Mutating a minibinder against a Treponema Hpt domain protein

The target was an Hpt domain-containing protein from Treponema lecithinolyticum.

Target sequence: MEENISIEFSQALAGLDGDKDLYKTLLDCWFEEKQFDKTVLEKLIAKDGKISAASYVHRMKGAAGALGAQALFKAAQELENILKEKTQGDIAKACEQMDMLYRKTNAALNAIRTNL

Starting minibinder: QFDFDDNGGGGDDDERRREIRRLRRMIRKLMRAVKEFEEAPAFEDDDDDDDSDQFDFYILALKRLSRLLEAVLAQ

Co-folded model of the target and the binder:
Amino acid sequence: MEENISIEFSQALAGLDGDKDLYKTLLDCWFEEKQFDKTVLEKLIAKDGKISAASYVHRMKGAAGALGAQALFKAAQELENILKEKTQGDIAKACEQMDMLYRKTNAALNAIRTNL
Amino acid sequence: QFDFDDNGGGGDDDERRREIRRLRRMIRKLMRAVKEFEEAPAFEDDDDDDDSDQFDFYILALKRLSRLLEAVLAQ
């Protein structure tokens, strides 16, 4: 019972005036650097506090939204809200869920990039 | 419509000009998207951090396109 990640590619593309080359440019930016690292987040929480960690998550959330990566976007929003203490939740569990969704999202985005 | 010429210089210049036009077009489209995003004031008050980071990602892409354009222009 494995969940496939669906990318809202058509919606993201519509926001870019239908320009597939531009969407590919965004993909190139996404893969040029690692957008989420669980160890980096844990260090931010320990050293700089939850608000700094929320900013780190927020940055990746924005990029995921631009690419149409809605599952990752929602998981990042949930973790961000927990870190900002806007909602209650288990930070470790939300972080593990985001790490898993990050890996699955990268696989789905790579499949799209290969087909561009 | 002539089938001959030395053909070397013209082809490379045409491809370079096409790439410059393509990159400039992409930059203009992305700048428009950024400007439309920035000019949506109704989203403004609470915690508009979400909008701010999507904006930063678009800026990163603009910087990449600008570097590519500069490289082609420097050829």
């Amino acid at each position: 019972m494995e969940e496939n990640i669906s990318i809202e590619f058509s919606q993201a593309l519509a926001g870019l005036d239908g320009d597939k080359d531009l969407y590919k440019t965004l993909l190139d930016c996404w893969f040029e650097e690692k957008q989420f690292d669980k160890t980096v987040l844990e260090k931010l929480i320990a050293k700089d506090g939850k608000i700094s960690a929320a900013s780190y998550v927020h940055r990746m959330k924005g990029a995921a939204g631009a690419l149409g990566a809605q599952a990752l976007f929602k998981a990042a929003q949930e973790l961000e809200n927990i870190l900002k203490e806007k909602t209650q939740g288990d930070i470790a569990k939300a972080c593990e869920q985001m790490d898993m969704l990050y890996r699955k999202t990268n696989a789905a985005l790579n499949a799209i990039r290969t087909n561009l | 419509q002539f089938d001959f010429d030395d053909n070397g210089g013209g082809g490379d210049d045409d491809e370079r000009r096409r790439e410059i036009r393509r990159l400039r077009r992409m930059i203009r489209k992305l700048m428009r998207a950024v400007k439309e995003f920035e000019e949506a004031p109704a989203f403004e008050d609470d915690d508009d951090d979400d909008d701010s980071d999507q904006f930063d990602f678009y800026i990163l892409a603009l910087k990449r396109l600008s570097r590519l354009l500069e490289a082609v222009l420097a050829q």

Every structure and binding outcome here was predicted by computer, not measured.

The first design changed the binder's Gln1 to Asn, Leu30 to Ala and Ala33 to Ile. Gln1 had no steady target contact, while in the first helix Leu30 rested on the target's Leu22 and Ala33 grazed its Gly15. Basically, the trio pushed predicted binding upward, and this became the current lead. Ala30 hardly reached Leu22, but Ile33 and the binder's Tyr58 now met the target's Leu16. Covering that leucine may have helped, though no single mutation could be credited.

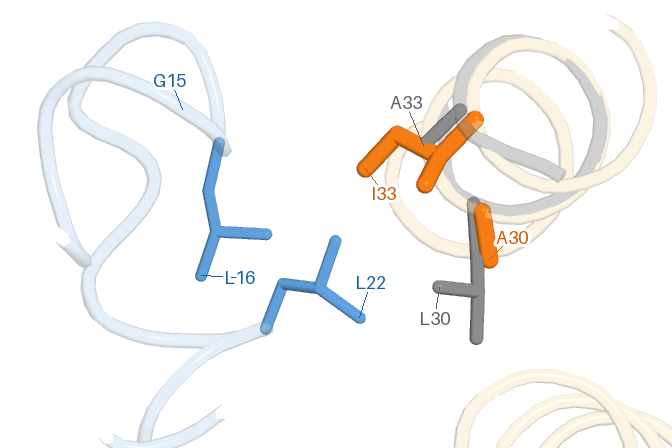
Ala33 to Ile and Leu30 to Ala, with old side chains gray, new ones orange, and the target's Gly15, Leu16 and Leu22 blue. Here and below, any dashes link polar atoms that lie close in one sampled model; a bond that most other predictions lack is treated as absent in the text.

Next came Asp49 to Glu in a loop, with Phe57 to Leu and Leu65 to Met in the second helix. Asp49 had brushed the target's Lys84, Leu65 lay against its Thr25, and Phe57 nestled among its Leu26, Cys29, Trp30, Ala63, Ala66 and Leu67. It would seem that these mutations left predicted affinity far lower. No reliable bound structure emerged. Leucine may have underfilled the hydrophobic pocket around Phe57, but the other changes could have contributed.

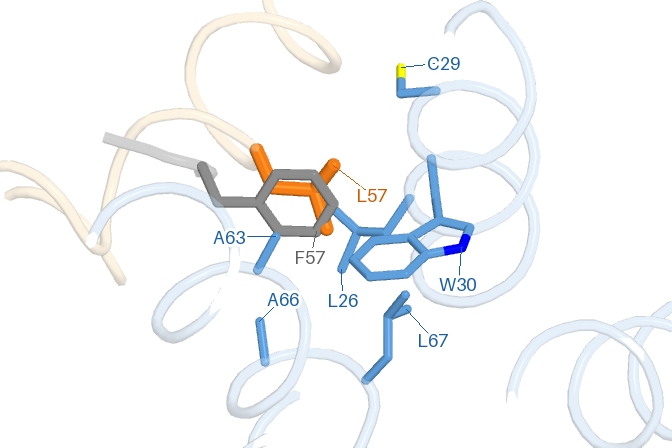
Phe57 to Leu among the target's Leu26, Cys29, Trp30, Ala63, Ala66 and Leu67.

The third design combined Arg22 to Lys, Asp53 to Glu and Tyr58 to Arg. Arg22 had formed a salt bridge with the target's Asp21, Asp53 engaged its His58, Lys61 and Gly62, and Tyr58 covered its Leu16 and Leu26. With these mutations made, modelled binding went down sharply, and the binder could not be placed with confidence. Putting a charge against two leucines was one plausible cause.

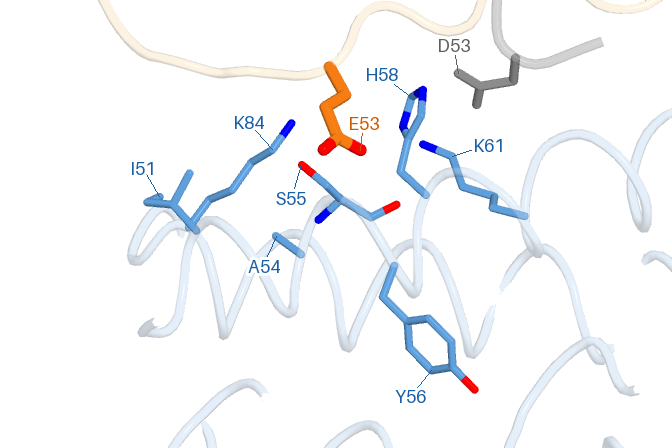
Asp53 to Glu, overlaid on the lead's pose near the target's His58, Lys61 and Lys84.

Arg64 to Tyr changed a second-helix residue that had lain against the target's Asp28 and Cys29 and paired with its Glu32. Relative to the current lead, predicted binding deteriorated severely, leaving no trustworthy pose. This acidic patch probably favored a positive charge, which tyrosine could not supply.

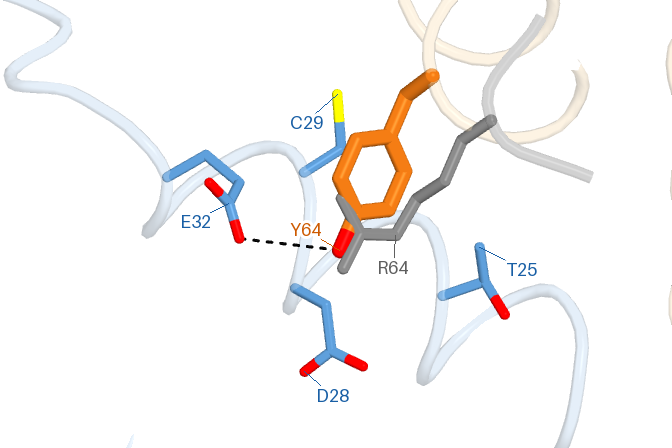
Arg64 to Tyr beside the target's Thr25, Asp28, Cys29 and Glu32.

Met26 to Arg, Phe57 to Lys and Leu60 to Tyr came together. Met26 had touched the target's Asp21 and Leu22, Phe57 filled the pocket, and Leu60 leaned on the target's Cys29. The combination seemed to diminish computed affinity greatly, and no convincing complex formed. Burying a charged lysine among nonpolar side chains would be costly, although its effect was not isolated.

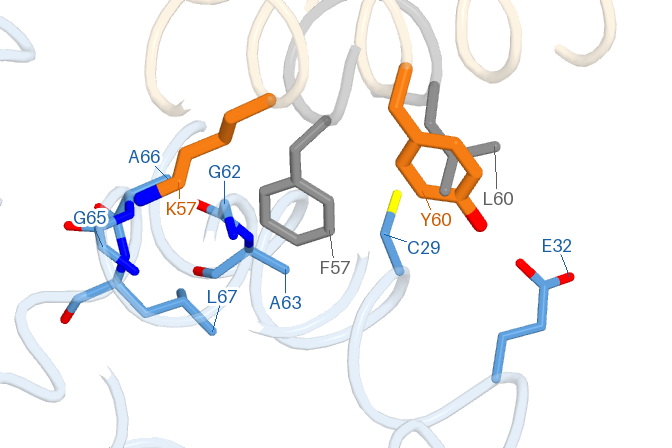
Phe57 to Lys and Leu60 to Tyr, overlaid on the lead's pose near the target's Cys29, Glu32, Ala63 and Ala66.

Asp53 to Glu was then tried alone. This second-helix aspartate had hydrogen-bonded to the target's His58, touched its Gly62 and formed a salt bridge with its Lys61. Basically, the mutation moved predicted binding nowhere, and it was not kept. Glu53 still rested on His58 but lost the other interactions, suggesting they were dispensable. That pointed to Arg22 to Lys, Tyr58 to Arg or a combined effect as the source of the third design's drop.

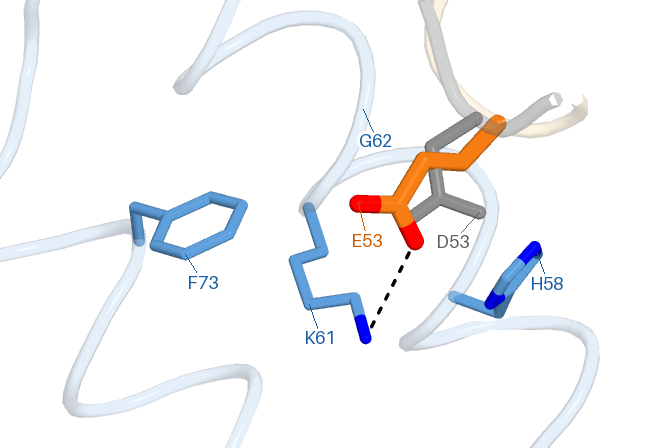
Asp53 to Glu with the target's His58, Lys61, Gly62 and Phe73.

Another design made Met26 to His, Phe57 to Thr and Tyr58 to Leu. Together, the old residues had covered a largely hydrophobic stretch of the target, from Leu16 and Leu22 to the pocket by Trp30. It would seem that the changes left expected affinity much lower. With no dependable pose, the cause was uncertain, but removing two neighboring aromatic rings probably sacrificed considerable packing.

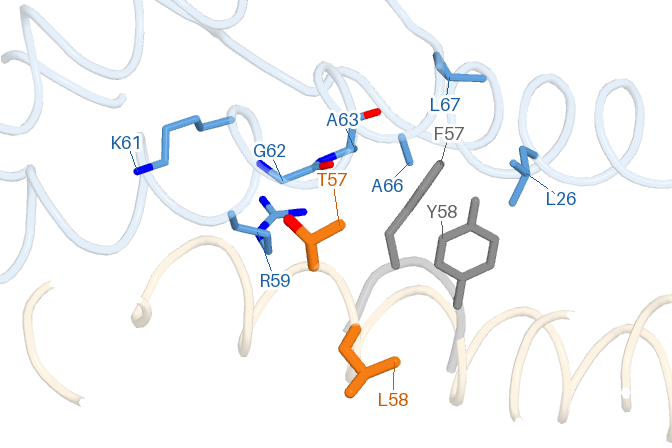
Phe57 to Thr and Tyr58 to Leu, overlaid on the lead's pose near the target's Leu26, Ala63, Ala66 and Leu67.

Lys29 to Glu reversed a first-helix charge that had been paired with the target's Asp19. When this mutation was made, predicted binding fell steeply. The binder had no well-defined placement, plausibly because the glutamate was repelled by the target's Asp19 and nearby Asp17.

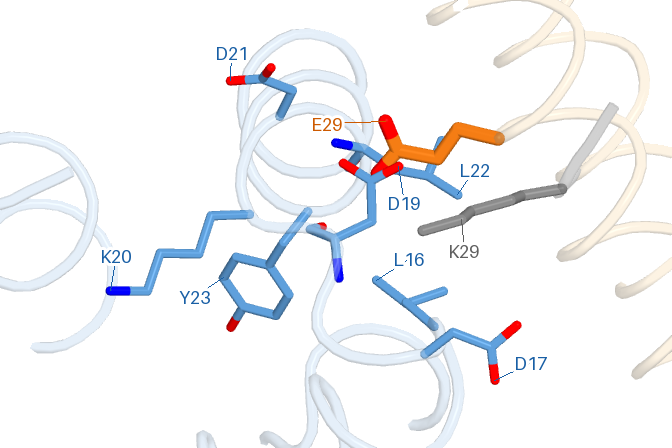
Lys29 to Glu, overlaid on the lead's pose near the target's Leu16, Asp17, Asp19 and Leu22.

Leu60 to Phe enlarged the second-helix side chain resting on the target's Cys29. Compared with the current lead, modelled binding persisted about unchanged, so leucine stayed. The ring touched both Cys29 and Glu32 on the target, and the binder's Arg67 gained a salt bridge to that glutamate. Meanwhile, the binder's Ile33 and Gln54 lost contact with the target's Leu16 and Gly65, respectively, perhaps cancelling the gains.

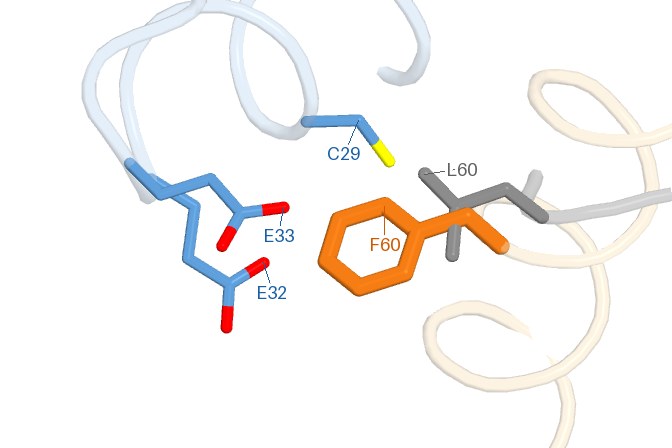
Leu60 to Phe beside the target's Cys29, Glu32 and Glu33.

Arg25 to Glu, Asp48 to Glu and Arg67 to Tyr followed. Arg25 in the first helix had bridged the target's Asp19 and Asp21, Asp48 in the loop paired with its Lys86, and Arg67 just reached its Glu32. The set seemed to leave predicted affinity essentially intact and was not carried forward. None of the new residues held a steady target contact. The lost salt bridges may have been worth little, as is common for those exposed to water.

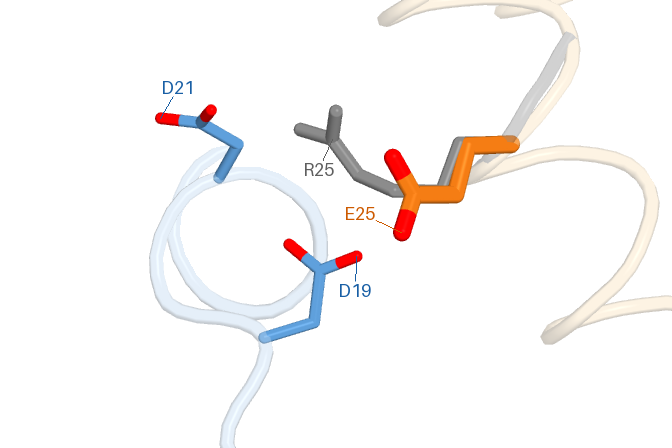
Arg25 to Glu with the target's Asp19 and Asp21.

Lys29 to Ile replaced the lysine paired with the target's Asp19 with a branched, nonpolar side chain. Basically, this pushed computed binding upward, and the design became the current lead. Ile29 gave up the salt bridge but settled against the target's Leu16, Asp19 and Leu22, while the binder's Ile33 let go of Leu16 and its Gln54 left the target's Gly65. This spot apparently rewarded covering the two leucines more than pairing with the aspartate, which would explain why isoleucine did better than lysine, and glutamate much worse.

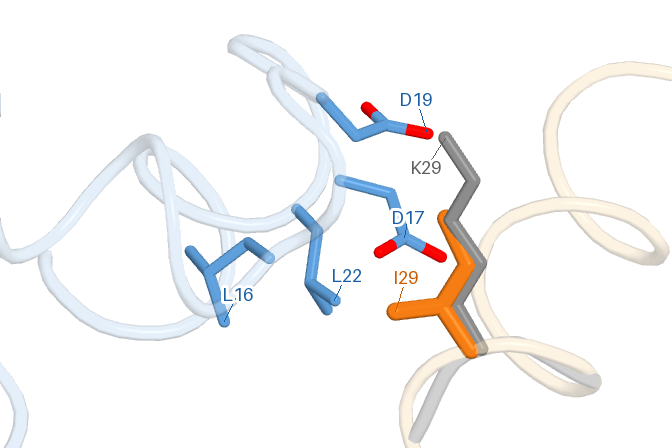
Lys29 to Ile among the target's Leu16, Asp17, Asp19 and Leu22.

Phe2 to Ile altered a residue near the binder's N-terminus with no lasting target contact. It would seem that this left predicted affinity about where it was, and the current lead stood. Ile2 made no steady contact either. The binder's Asp49 gained a backbone hydrogen bond to the target's His58, without evident benefit.

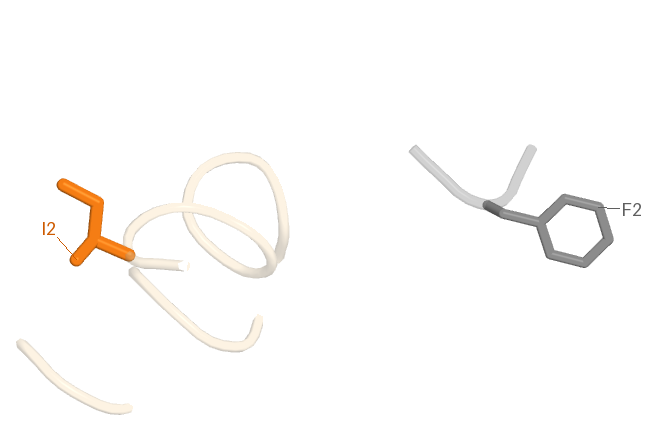
Phe2 to Ile, with the old binder overlaid on the new pose and no target residue close enough to draw.

Tyr58 to Phe removed the hydroxyl from a ring lying on the target's Leu16, Leu26 and Ala66. With this mutation in place, modelled binding more or less stayed put, and tyrosine was retained. Phe58 touched the same three residues, suggesting that the ring did the work and the hydroxyl added little.

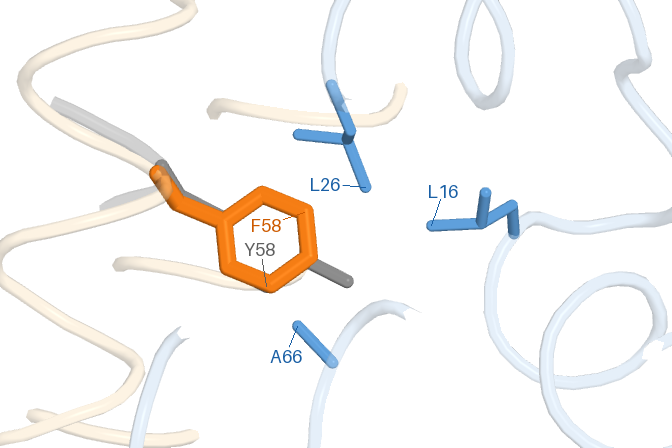
Tyr58 to Phe against the target's Leu16, Leu26 and Ala66.

Arg32 to Tyr replaced the first-helix partner in a salt bridge with the target's Asp17. Relative to the current lead, predicted binding deteriorated drastically, with no credible bound arrangement. The lost charge pairing may have mattered, or the rigid ring may have fitted poorly.

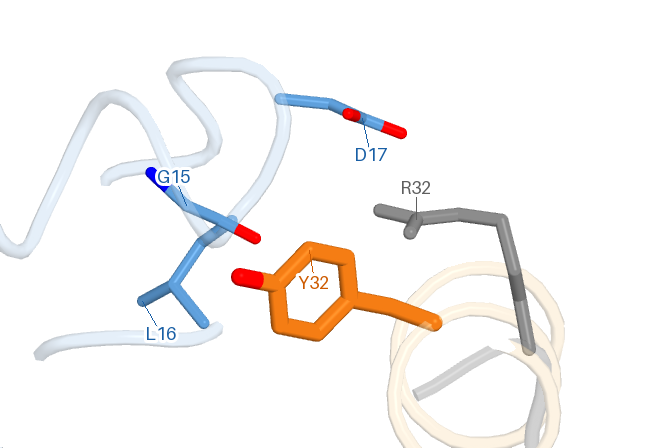
Arg32 to Tyr, overlaid on the lead's pose near the target's Gly15, Leu16 and Asp17.

Asp47 to Leu changed a loop residue that had only skimmed the target's Gln77. It seemed to leave computed affinity roughly intact and was not adopted. Leu47 found no steady partner, so it probably had little target surface to bury.

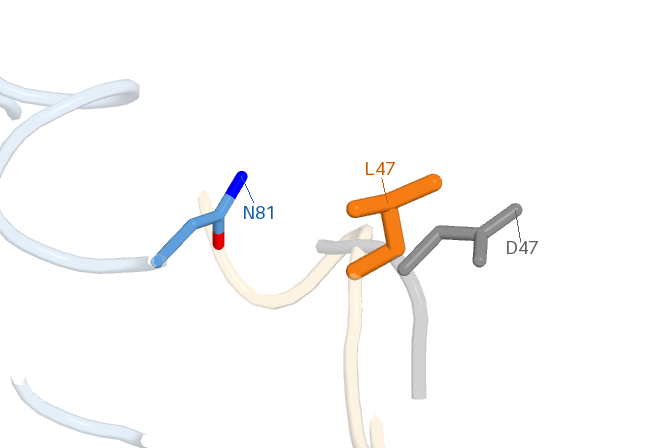
Asp47 to Leu near the target's Asn81.

Met26 to Ala, Glu44 to Gly and Phe57 to Ile were made together. Met26 had lain on the target's Asp21 and Leu22, Glu44 in the loop had no stable contact, and Phe57 occupied the pocket. Basically, these mutations drove predicted binding far downward, and the pose became uncertain. Shrinking two hydrophobic contact residues was a likely cause, though their effects could not be separated.

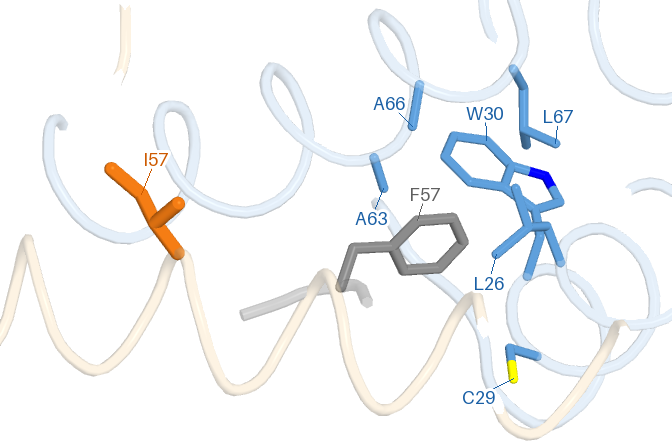
Phe57 to Ile, overlaid on the lead's pose among the target's Leu26, Cys29, Trp30, Ala63, Ala66 and Leu67.

The best design overall carried Gln1 to Asn, Lys29 to Ile, Leu30 to Ala and Ala33 to Ile. It was predicted to bind better than the starting minibinder, with a confidently modelled interface.

Final sequence: NFDFDDNGGGGDDDERRREIRRLRRMIRIAMRIVKEFEEAPAFEDDDDDDDSDQFDFYILALKRLSRLLEAVLAQ

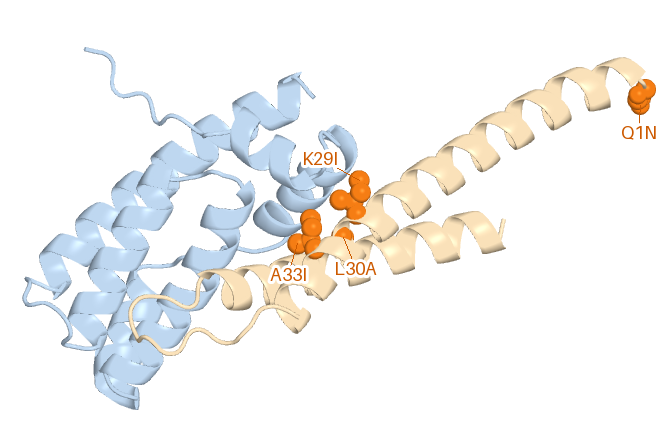
The final complex, with the target pale blue, the binder pale orange and side chains that differ from the start as orange spheres.

For this target, the predictions favored a hydrophobic center on the binder: Phe57 in the pocket by the target's Trp30, Tyr or Phe at position 58 over its Leu16 and Leu26, and Ile29 against its Leu16 and Leu22, with the binder's Met26 alongside. Every design that replaced Phe57 or Met26 fared far worse, although neither was changed alone.

Around that center, they favored arginines at binder positions 32 and 64, facing the target's Asp17 and Glu32. Binder positions 25, 47, 48, 53, 60 and 67 tolerated the replacements tried, so not every salt bridge appeared necessary. The predictions argued against a negative charge at 29, tyrosine at 32 or 64 and, less directly, smaller or charged substitutes for the rings at 57 and 58.